# Antibody variants against the flagellar transcriptional regulator FlhD

The target was the flagellar transcriptional regulator FlhD from Betaproteobacteria.

Target sequence: MQANELTMEIKELNLTYLMLAQQMVRADKDMAIFRLGISKDIAEILGVLTPGQILKLSNSNMMLCRIRFDDSLVLGMLANYGKEKTMVQSHAAILLAGQPVEEIS

Starting antibody Fv, numbered sequentially along each chain: VH: QVQLVQSGAEVKKPGSSVKVSCKASGYTSKYQLISWVRQAPGQGLEYLGIILPTFNNPNYNEKFKGRVTITADKSTSTAYMELSSLRSEDTAVYYCARSVFSFGSVTDGEHVWGQGTMVTVSS VL: DVVMTQSPLSLPVTLGQPASISCRSSQSLVDILGLIDLYWFQQRPGQSPRRLIYEASNRSSGVPDRFSGSGSGTDFTLKISRVEAEDVGVYYCMQSKVLNETFGQGTKLEIK

In silico complex, binder last:
Amino acid sequence: MQANELTMEIKELNLTYLMLAQQMVRADKDMAIFRLGISKDIAEILGVLTPGQILKLSNSNMMLCRIRFDDSLVLGMLANYGKEKTMVQSHAAILLAGQPVEEIS
Amino acid sequence: QVQLVQSGAEVKKPGSSVKVSCKASGYTSKYQLISWVRQAPGQGLEYLGIILPTFNNPNYNEKFKGRVTITADKSTSTAYMELSSLRSEDTAVYYCARSVFSFGSVTDGEHVWGQGTMVTVSS
Amino acid sequence: DVVMTQSPLSLPVTLGQPASISCRSSQSLVDILGLIDLYWFQQRPGQSPRRLIYEASNRSSGVPDRFSGSGSGTDFTLKISRVEAEDVGVYYCMQSKVLNETFGQGTKLEIK
């Protein structure tokens, strides 16, 4: 994969993320804060961005979203994916991660 | 050489609806914005709304909330603006305008306007 | 809504002389990215508008360098260094910082 193609894929992901995040905030701000793991201030900004601002913001070489859970257990299980023992542990961790988490990474 | 070609002039009665099309020809990009602006005879420009066609995500001027519907058909590179419950005050030239962002440029791309569509509302 | 106020509304200018159009917004147009969401459009008689200036000071492609934009915050200016016959028309500023984008009233430029 060429570096230019990866950069374009990052920008497309950013755009898709921002569009979804704005729709979620406009539908239910408190739920969006919780589901996206963003601050109230960020949610309020997202809700009022114009389409042009979303496009300009998405046009970055950096990912705007990041993995929400800074849980080394979950990341460790992903690194060991493919082993049957690890698959059982992954299912349990996925079920636990599905509950609301007070800590944000 | 992108051109925006709009549908032809229309004469409508009060209470009816009008749907204006705006077709992009030539090079097109999936990272484009299509906006709709009108101009009543002898008057300035008034914004109706905007759509990002890739996501079919319109935003509307609140003045027209409930009366304007903006859509896009990506397969034909055509955007539509429908205005319902027409009044004589809706008599205007309706324009579409396109902004595009190229991946080599952060802040600007080509910006073009359609030729305009005259909509006349009279009894 | 953000109110955009232009002055003058009518601008007679002698051919070859400079022209200046002012635009004032009811709030700062600096967005979260630090960009200025102010645009200038020209509408020649009988034609569709065209964009002259984006983000307060950048000329669009194909716009002569006699056109320049300046300003920040709430006060903006479009200047034409030497007016030519083809510059006759109406000039609009527009903000896109806030949803429900709004235009100024327009400034009609005429040759004396």
């Amino acid at each position: 994969m060429q570096a230019n193609e990866l950069t374009m894929e990052i920008k497309e992901l950013n755009l898709t993320y921002l569009m979804l995040a704005q729709q979620m905030v406009r539908a239910d701000k408190d739920m969006a804060i919780f589901r996206l793991g963003i601050s109230k201030d960020i949610a309020e900004i997202l809700g009022v961005l114009t389409p042009g601002q979303i496009l300009k913001l998405s046009n970055s070489n950096m990912m705007l979203c990041r993995i929400r859970f800074d849980d080394s257990l979950v990341l460790g299980m992903l690194a060991n994916y493919g082993k049957e023992k690890t698959m059982v542990q992954s299912h349990a961790a996925i079920l636990l991660a599905g509950q609301p988490v007070e800590e944000i990474s | 050489q992108v051109q925006l070609v709009q549908s032809g002039a229309e004469v409508k009665k009060p209470g009816s609806s009008v749907k204006v099309s705006c077709k992009a020809s030539g090079y097109t990009s999936k990272y484009q914005l299509i906006s709709w602006v009108r101009q009543a005879p002898g008057q300035g420009l008034e914004y109706l709304g905007i759509i990002l066609p890739t996501f079919n995500n319109p935003n509307y001027n609140e003045k027209f909330k409930g009366r304007v519907t903006i859509t896009a058909d990506k397969s034909t590179s055509t955007a539509y603006m429908e205005l319902s419950s027409l009044r004589s005050e809706d008599t205007a030239v309706y324009y579409c305008a396109r902004s595009v962002f190229s991946f080599g440029s952060v802040t600007d791309g080509e910006h073009v306007w359609g030729q305009g569509t005259m909509v006349t509302v009279s009894s | 809504d953000v109110v955009m106020t232009q002055s003058p509304l009518s601008l007679p200018v002698t051919l070859g002389q400079p022209a200046s159009i002012s635009c004032r917004s009811s709030q700062s147009l600096v967005d979260i990215l630090g960009l200025i969401d102010l645009y200038w459009f020209q509408q020649r008689p009988g034609q569709s508008p065209r964009r002259l200036i984006y983000e307060a000071s950048n000329r669009s492609s194909g716009v002569p360098d006699r056109f320049s934009g300046s300003g920040s915050g709430t006060d903006f200016t479009l200047k034409i260094s030497r007016v030519e016959a083809e510059d006759v028309g109406v000039y609009y500023c527009m903000q896109s910082k806030v949803l429900n984008e709004t235009f100024g009233q327009g400034t009609k430029l005429e040759i004396k």

All structures and outcomes here were computed rather than measured, with each mutant judged by a score of its predicted interface.

## 1. Heavy-chain L52F and light-chain V98T

Heavy-chain L52F and light-chain V98T were made together, and predicted binding was stronger than for the starting design. In CDR-H2, Leu52 had rested against target Met19. Phe52 kept that contact and also reached target Leu15 and Leu55, spanning a hydrophobic patch on the target's helices. Light-chain position 98, in CDR-L3, only grazed target Thr50 as either valine or threonine. Elsewhere, heavy-chain Phe103 gained contact with target Ser58, and heavy-chain Asn59 lost its packing against target Pro51.

The broader reach of the ring seemed the likelier source of the gain, although neither edit was tested alone. Both were carried forward into the parent sequence, the best design so far, from which each new mutant was made.

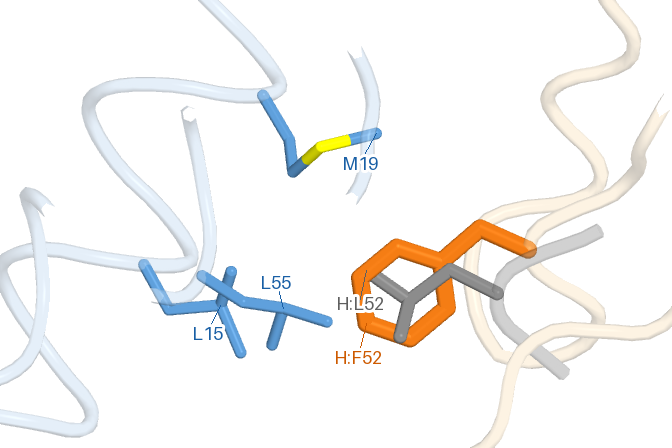
Heavy-chain L52F is shown with the old side chain in gray, the new one in orange, and target Leu15, Met19 and Leu55 in blue. Only one of the repeated predictions is pictured each time, with dashes for its possible hydrogen bonds; the text goes by what most predictions agree on, which may be fewer bonds.

## 2. Heavy-chain F55L

With heavy-chain F55L, predicted affinity fell sharply. In the parent sequence, Phe55 of CDR-H2 lay across target Leu15, Thr16 and Met19, neighbors on one face of a helix. The mutant could not be placed reliably on the target, so the contacts of the leucine were unknown. Leucine is hydrophobic but smaller and not flat, which suggested that this site depended on the size or shape of the ring. Phe55 was retained.

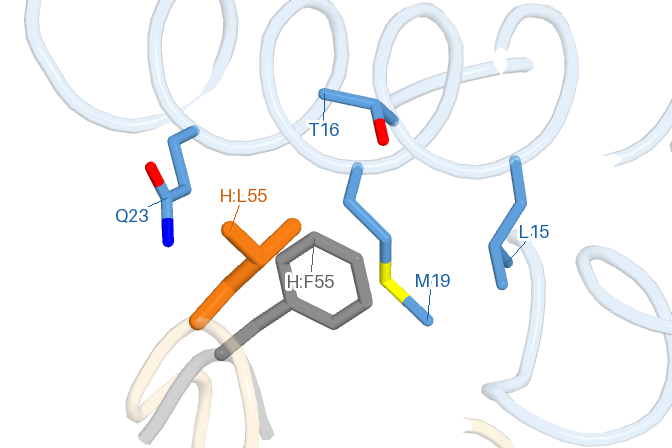
Heavy-chain F55L is shown beside target Leu15, Thr16, Met19 and Gln23.

## 3. Light-chain T98I

The light-chain T98I mutant was inferior to the parent sequence by the score. Isoleucine, like threonine, made only glancing contact with target Thr50, while elsewhere heavy-chain Phe101 lost its contact with target Asn59. A small polar side chain may have suited this marginal CDR-L3 position better than a larger hydrophobic one, but the local contacts did not explain the difference. Thr98 stayed.

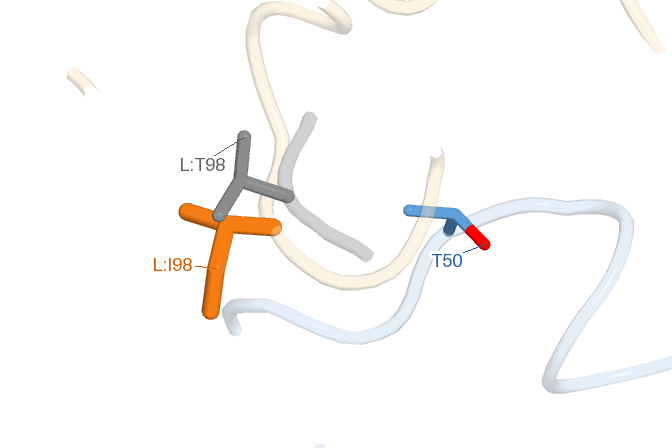
Light-chain T98I is drawn next to target Thr50.

## 4. Heavy-chain F55V

The calculation strongly disfavored heavy-chain F55V. The edit replaced the ring that had covered target Leu15, Thr16 and Met19 with a short, branched side chain, and no trustworthy model of the complex emerged. Valine probably could not reach across the same stretch of helix. Together with the leucine result, this indicated that hydrophobic character alone was insufficient at position 55, and the edit was dropped.

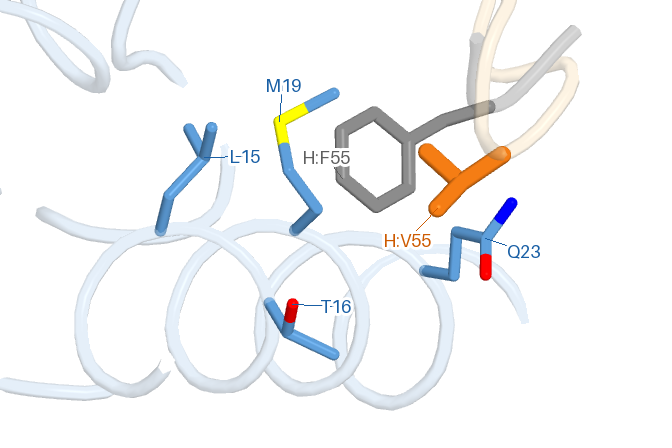
Heavy-chain F55V appears with target Leu15, Thr16, Met19 and Gln23.

## 5. Heavy-chain F101I

Predicted binding was weaker with heavy-chain F101I. Phe101, in CDR-H3, had sat against target Leu55 and Asn59. The mutant's binding geometry was too uncertain to show what isoleucine did in its place. Isoleucine carries its bulk close to the backbone, so it plausibly lacked the reach and flat surface of phenylalanine. The parent sequence was kept.

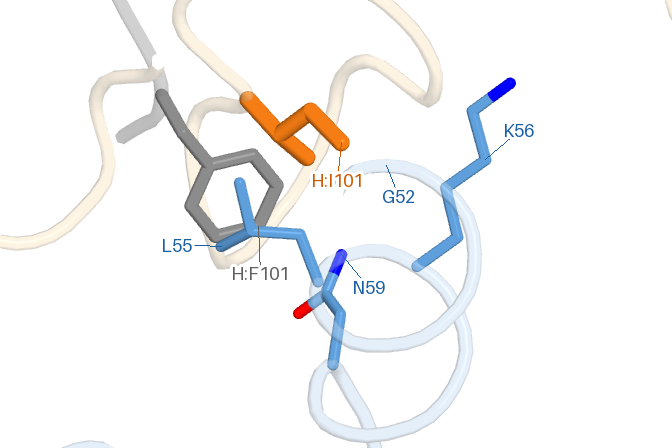
Heavy-chain F101I is shown among target Gly52, Leu55, Lys56 and Asn59.

## 6. Heavy-chain F52H

Heavy-chain F52H produced a large fall in predicted affinity. Phe52 had bridged target Leu15, Met19 and Leu55, whereas the histidine mutant gave no dependable bound arrangement. Histidine is also aromatic, but its ring is smaller and has polar nitrogens that are costly to bury without hydrogen-bond partners. This nonpolar patch probably offered little in return, and Phe52 remained in place.

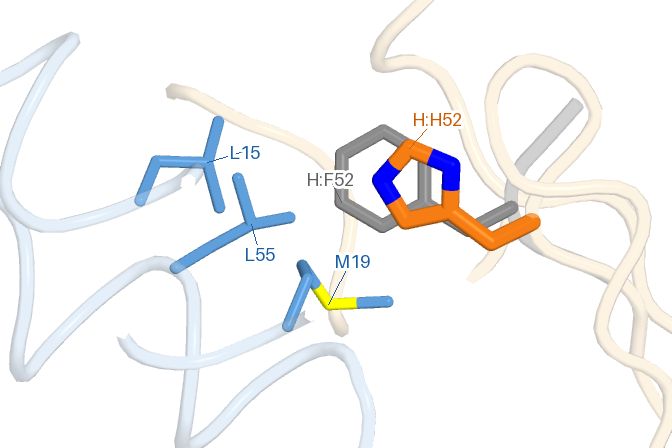
Heavy-chain F52H is laid onto the earlier design's pose, with target Leu15, Met19 and Leu55 drawn.

## 7. Heavy-chain L33G and N59T

The mutant combining heavy-chain L33G and N59T was far inferior by the score. In the parent sequence, Leu33 of CDR-H1 had contacted target Pro51 and Leu55, and Asn59 of CDR-H2 had formed a hydrogen bond with target Arg26. The prediction did not settle on a credible complex for the mutant.

Glycine removed a hydrophobic side chain entirely, and the shorter threonine may have been unable to reach the arginine. Either change could have been costly, and this pairing could not separate them. Neither was kept.

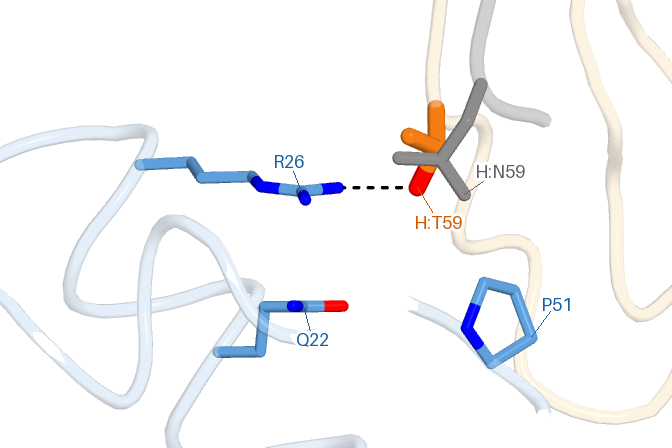
Heavy-chain N59T is shown near target Gln22, Arg26 and Pro51.

## 8. Heavy-chain F101Y

Heavy-chain F101Y left predicted binding about the same. Phe101 had touched target Leu55 and Asn59, while Tyr101 touched target Leu55 and Lys56. Nearby, heavy-chain Phe103 lost its contact with target Ser58. Unlike isoleucine, tyrosine preserved the aromatic ring, which appeared to be the useful feature here. Its hydroxyl brought no evident benefit, so the parent sequence was unchanged.

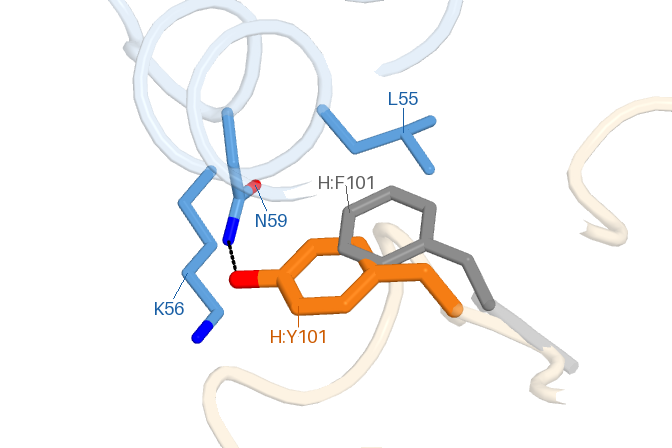
Heavy-chain F101Y is drawn with target Leu55, Lys56 and Asn59.

## 9. Heavy-chain F55Y and F103L

Heavy-chain F55Y and F103L, made together, were neither favored nor disfavored by the calculation. Tyr55 kept the packing against target Leu15, Thr16 and Met19 and added a hydrogen bond to Thr16. In CDR-H3, Phe103 had spanned target Met8, Lys11, Glu12, Leu15, Ser58 and Asn59, of which Leu103 retained only Met8, Lys11 and Glu12. Heavy-chain Phe101 also lost contact with target Asn59.

The new hydrogen bond may have offset the smaller footprint of leucine, or both edits may have been nearly neutral. Neither was carried forward.

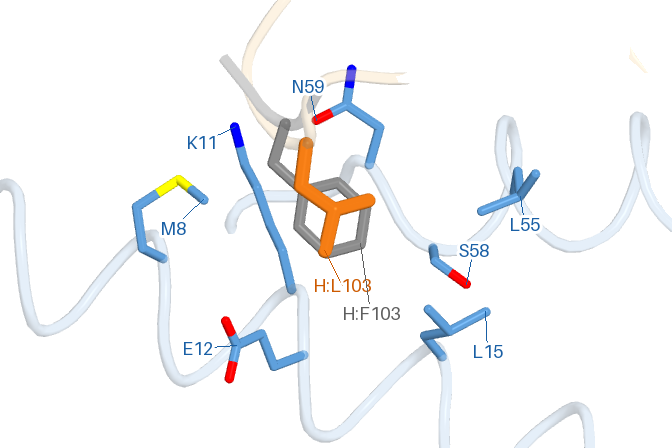
Heavy-chain F103L is shown with target Met8, Lys11, Glu12, Leu15, Leu55, Ser58 and Asn59.

## 10. Heavy-chain L33G

On its own, heavy-chain L33G made predicted binding much weaker. The side chain that had rested on target Pro51 and Leu55 was gone, and the antibody's position on the target became uncertain. Glycine probably left a gap at this hydrophobic contact and may also have loosened CDR-H1. This edit was therefore sufficient for a large loss like that of mutant 7, although the effect of heavy-chain N59T remained unknown. Leu33 was retained.

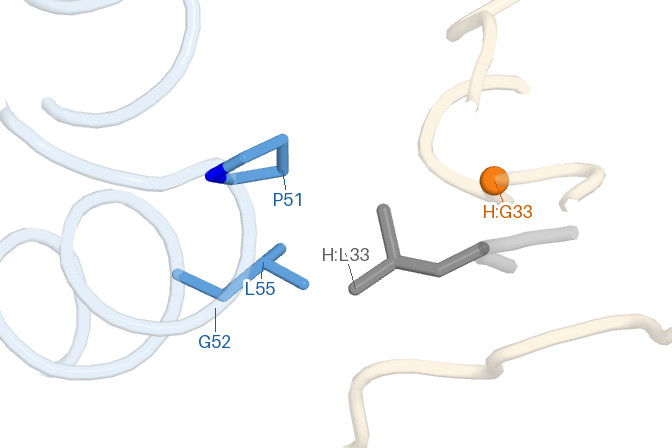
Heavy-chain L33G appears beside target Pro51, Gly52 and Leu55.

## 11. Heavy-chain F103V and T107H

When heavy-chain F103V was paired with T107H, predicted affinity dropped steeply. Both positions lay in CDR-H3, where Phe103 had made broad contact, including with target Met8, Lys11, Ser58 and Asn59, and Thr107 had made no consistent contact. The mutant's complex was too doubtful to interpret.

Shrinking the ring to valine was the more obvious suspect, but a histidine at position 107 could also have disturbed the loop. The cause was not isolated, and both edits were discarded.

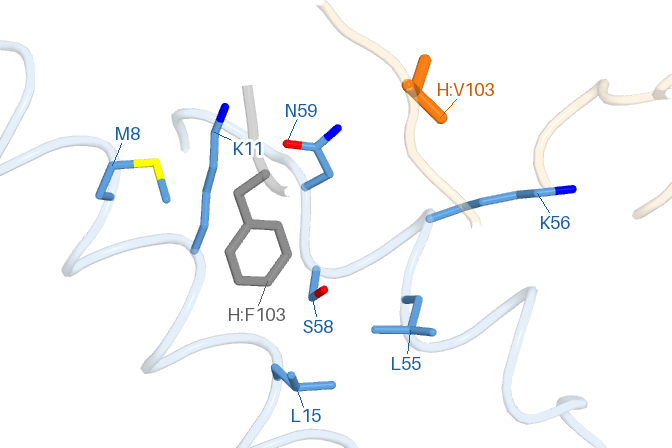
Heavy-chain F103V is superimposed on the earlier design's pose, with target Met8, Lys11, Leu15, Leu55, Lys56, Ser58 and Asn59.

## 12. Heavy-chain V106G

Heavy-chain V106G was favored by the calculation. Val106, in CDR-H3, had no persistent contact with the target, and Gly106 merely brushed target Asn59. Heavy-chain Phe103 meanwhile lost its contact with target Glu12, so the contacts did not account for the gain. One possibility was that glycine, which permits backbone angles that valine resists, let the loop sit more comfortably. V106G became part of the parent sequence.

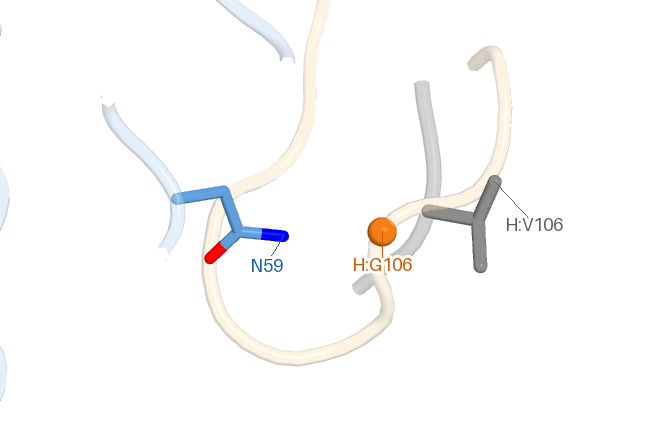
Heavy-chain V106G is shown near target Asn59.

## 13. Heavy-chain F55W

The heavy-chain F55W mutant was about level with the parent sequence by the score. Trp55 lay against target Thr16 and Met19 but lacked the contact that phenylalanine had made with target Leu15. Its broad, flat ring apparently served as an adequate substitute, consistent with a preference for aromatic side chains here. The extra size brought no advantage, and Phe55 stayed.

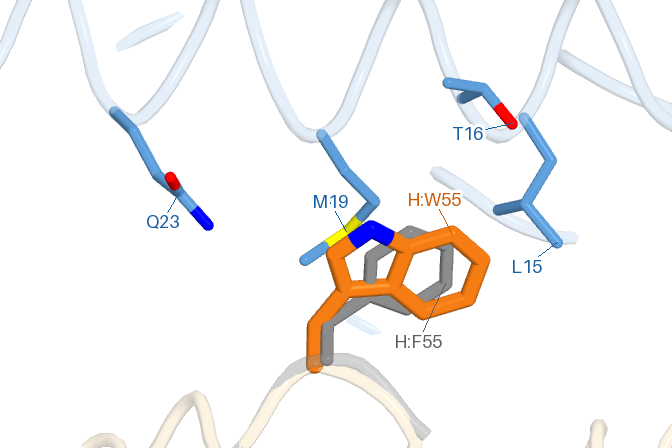
Heavy-chain F55W is drawn beside target Leu15, Thr16, Met19 and Gln23.

## 14. Light-chain L35D

With light-chain L35D, predicted affinity rose. Leu35, in CDR-L1, had simply leaned against target Lys56, whereas Asp35 formed a salt bridge with it. Light-chain Asp31 and Asp37 also gained salt bridges to that lysine, which had been paired with light-chain Glu55 in the starting design.

Leucine can cover the hydrocarbon part of a lysine but cannot balance its charge. The gain therefore probably came from giving target Lys56 more acidic surroundings. The edit was carried forward.

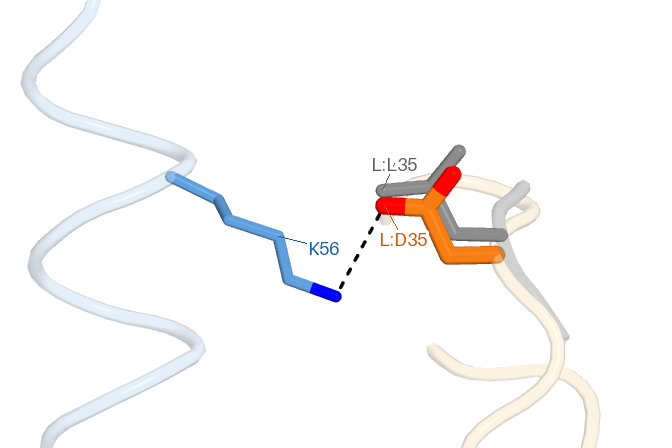
Light-chain L35D is shown with target Lys56.

## 15. Heavy-chain F55L

Heavy-chain F55L, now made in the updated parent sequence, was strongly disfavored by the calculation. This time the modelled complex could be read: Leu55 touched only target Met19, having lost the contacts of phenylalanine with target Leu15 and Thr16. That supported the inference that a smaller aliphatic side chain covered too little of this helix. The intervening edits had not made the ring dispensable, and Phe55 was kept.

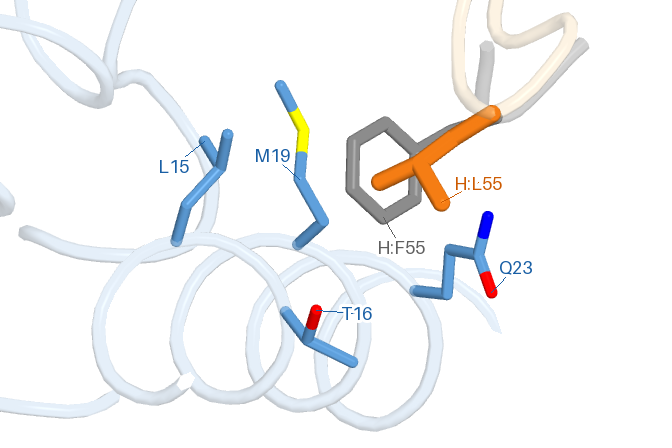
Heavy-chain F55L is pictured with target Leu15, Thr16, Met19 and Gln23.

## 16. Heavy-chain D108F

The heavy-chain D108F mutant was superior by the score. Asp108, in CDR-H3, had made no lasting contact with the target, but Phe108 settled against target Gly52, Leu55 and Lys56. The salt bridge from light-chain Asp31 to target Lys56 was lost.

A glycine leaves room on a helix surface for a ring to approach, and neighboring leucine and lysine side chains supply hydrocarbon to pack against. The added packing seemed to outweigh the lost salt bridge, and D108F joined the parent sequence.

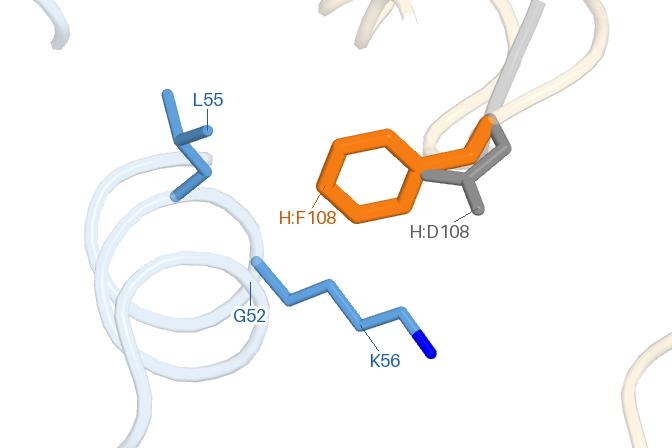
Heavy-chain D108F is shown alongside target Gly52, Leu55 and Lys56.

## 17. Heavy-chain F101Y

Repeating heavy-chain F101Y in the new parent sequence left predicted affinity essentially unchanged. Tyr101 kept the contacts of phenylalanine with target Leu55, Lys56 and Asn59 and added a hydrogen bond to that asparagine. Light-chain Asp31 regained its salt bridge to target Lys56, while heavy-chain Phe108 lost contact with the lysine. These shifts may have cancelled out, and a new hydrogen bond often gains little because it replaces bonds to water. The edit was not adopted.

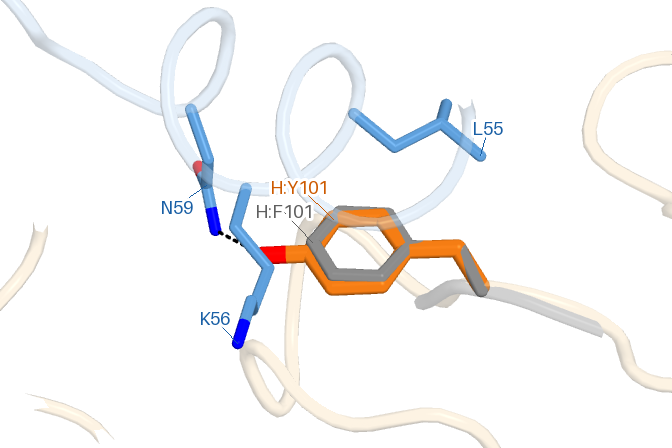
Heavy-chain F101Y appears next to target Leu55, Lys56 and Asn59.

## 18. Heavy-chain K30Y and F103W

Heavy-chain K30Y together with F103W gave weaker predicted binding. Lys30, in CDR-H1, had formed a salt bridge with target Glu12, whereas Tyr30 found no stable partner on the target. Trp103 preserved the packing against target Met8, Lys11, Ser58 and Asn59 and the backbone hydrogen bond to that asparagine, and it also reached target Leu15 and Leu55. Heavy-chain Tyr31 lost contact with target Met8.

The missing salt bridge was a plausible cause, but the bulkier tryptophan might also have crowded its neighbors. The two effects were not separated, and the parent sequence stood.

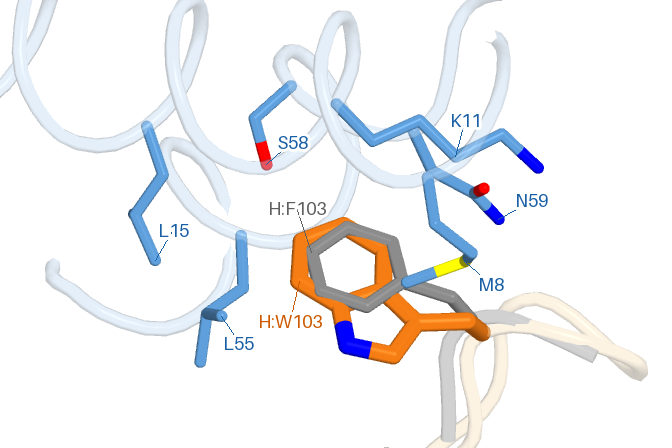
Heavy-chain F103W is drawn with target Met8, Lys11, Leu15, Leu55, Ser58 and Asn59.

## The final design

The best design overall was mutant 16, which carried heavy-chain L52F, V106G and D108F with light-chain L35D and V98T. It was far superior to the starting design by the score, and its interface was predicted with confidence.

Final sequence: VH: QVQLVQSGAEVKKPGSSVKVSCKASGYTSKYQLISWVRQAPGQGLEYLGIIFPTFNNPNYNEKFKGRVTITADKSTSTAYMELSSLRSEDTAVYYCARSVFSFGSGTFGEHVWGQGTMVTVSS VL: DVVMTQSPLSLPVTLGQPASISCRSSQSLVDILGDIDLYWFQQRPGQSPRRLIYEASNRSSGVPDRFSGSGSGTDFTLKISRVEAEDVGVYYCMQSKTLNETFGQGTKLEIK

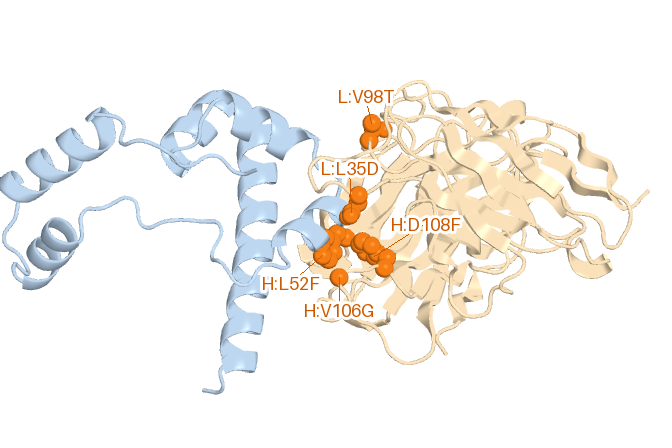
The whole final complex is shown with the target in pale blue, the binder in pale orange, and the side chains that differ from the start as orange spheres.

## What the predictions favored against FlhD

The predictions favored broad hydrophobic coverage of target Leu15, Met19, Pro51, Gly52 and Leu55, supplied largely by heavy-chain Leu33 and phenylalanines at heavy-chain positions 52, 55, 101 and 108. Position 52 did best with a nonpolar ring. Tryptophan was tolerated at 55, as was tyrosine in a paired edit, and tyrosine matched phenylalanine at 101. Heavy-chain Phe103 extended the interface to target Met8, Lys11, Ser58 and Asn59, but it was only ever changed alongside another residue, so its requirements were less certain.

Around this core, the calculation favored complementary charge, most clearly light-chain Asp35 joining light-chain Glu55 at target Lys56. The final model also retained the salt bridge from heavy-chain Lys30 to target Glu12, and hydrogen bonds from heavy-chain Asn59 to target Arg26 and from light-chain Asp37 to target Gln53. At the margins, glycine was preferred to valine at heavy-chain 106 and threonine to isoleucine at light-chain 98, for reasons the contacts left open.

By these predictions, the edits to avoid were those that thinned the heavy-chain core or made it more polar: smaller aliphatic side chains at 55 or 101, histidine at 52, and glycine at 33.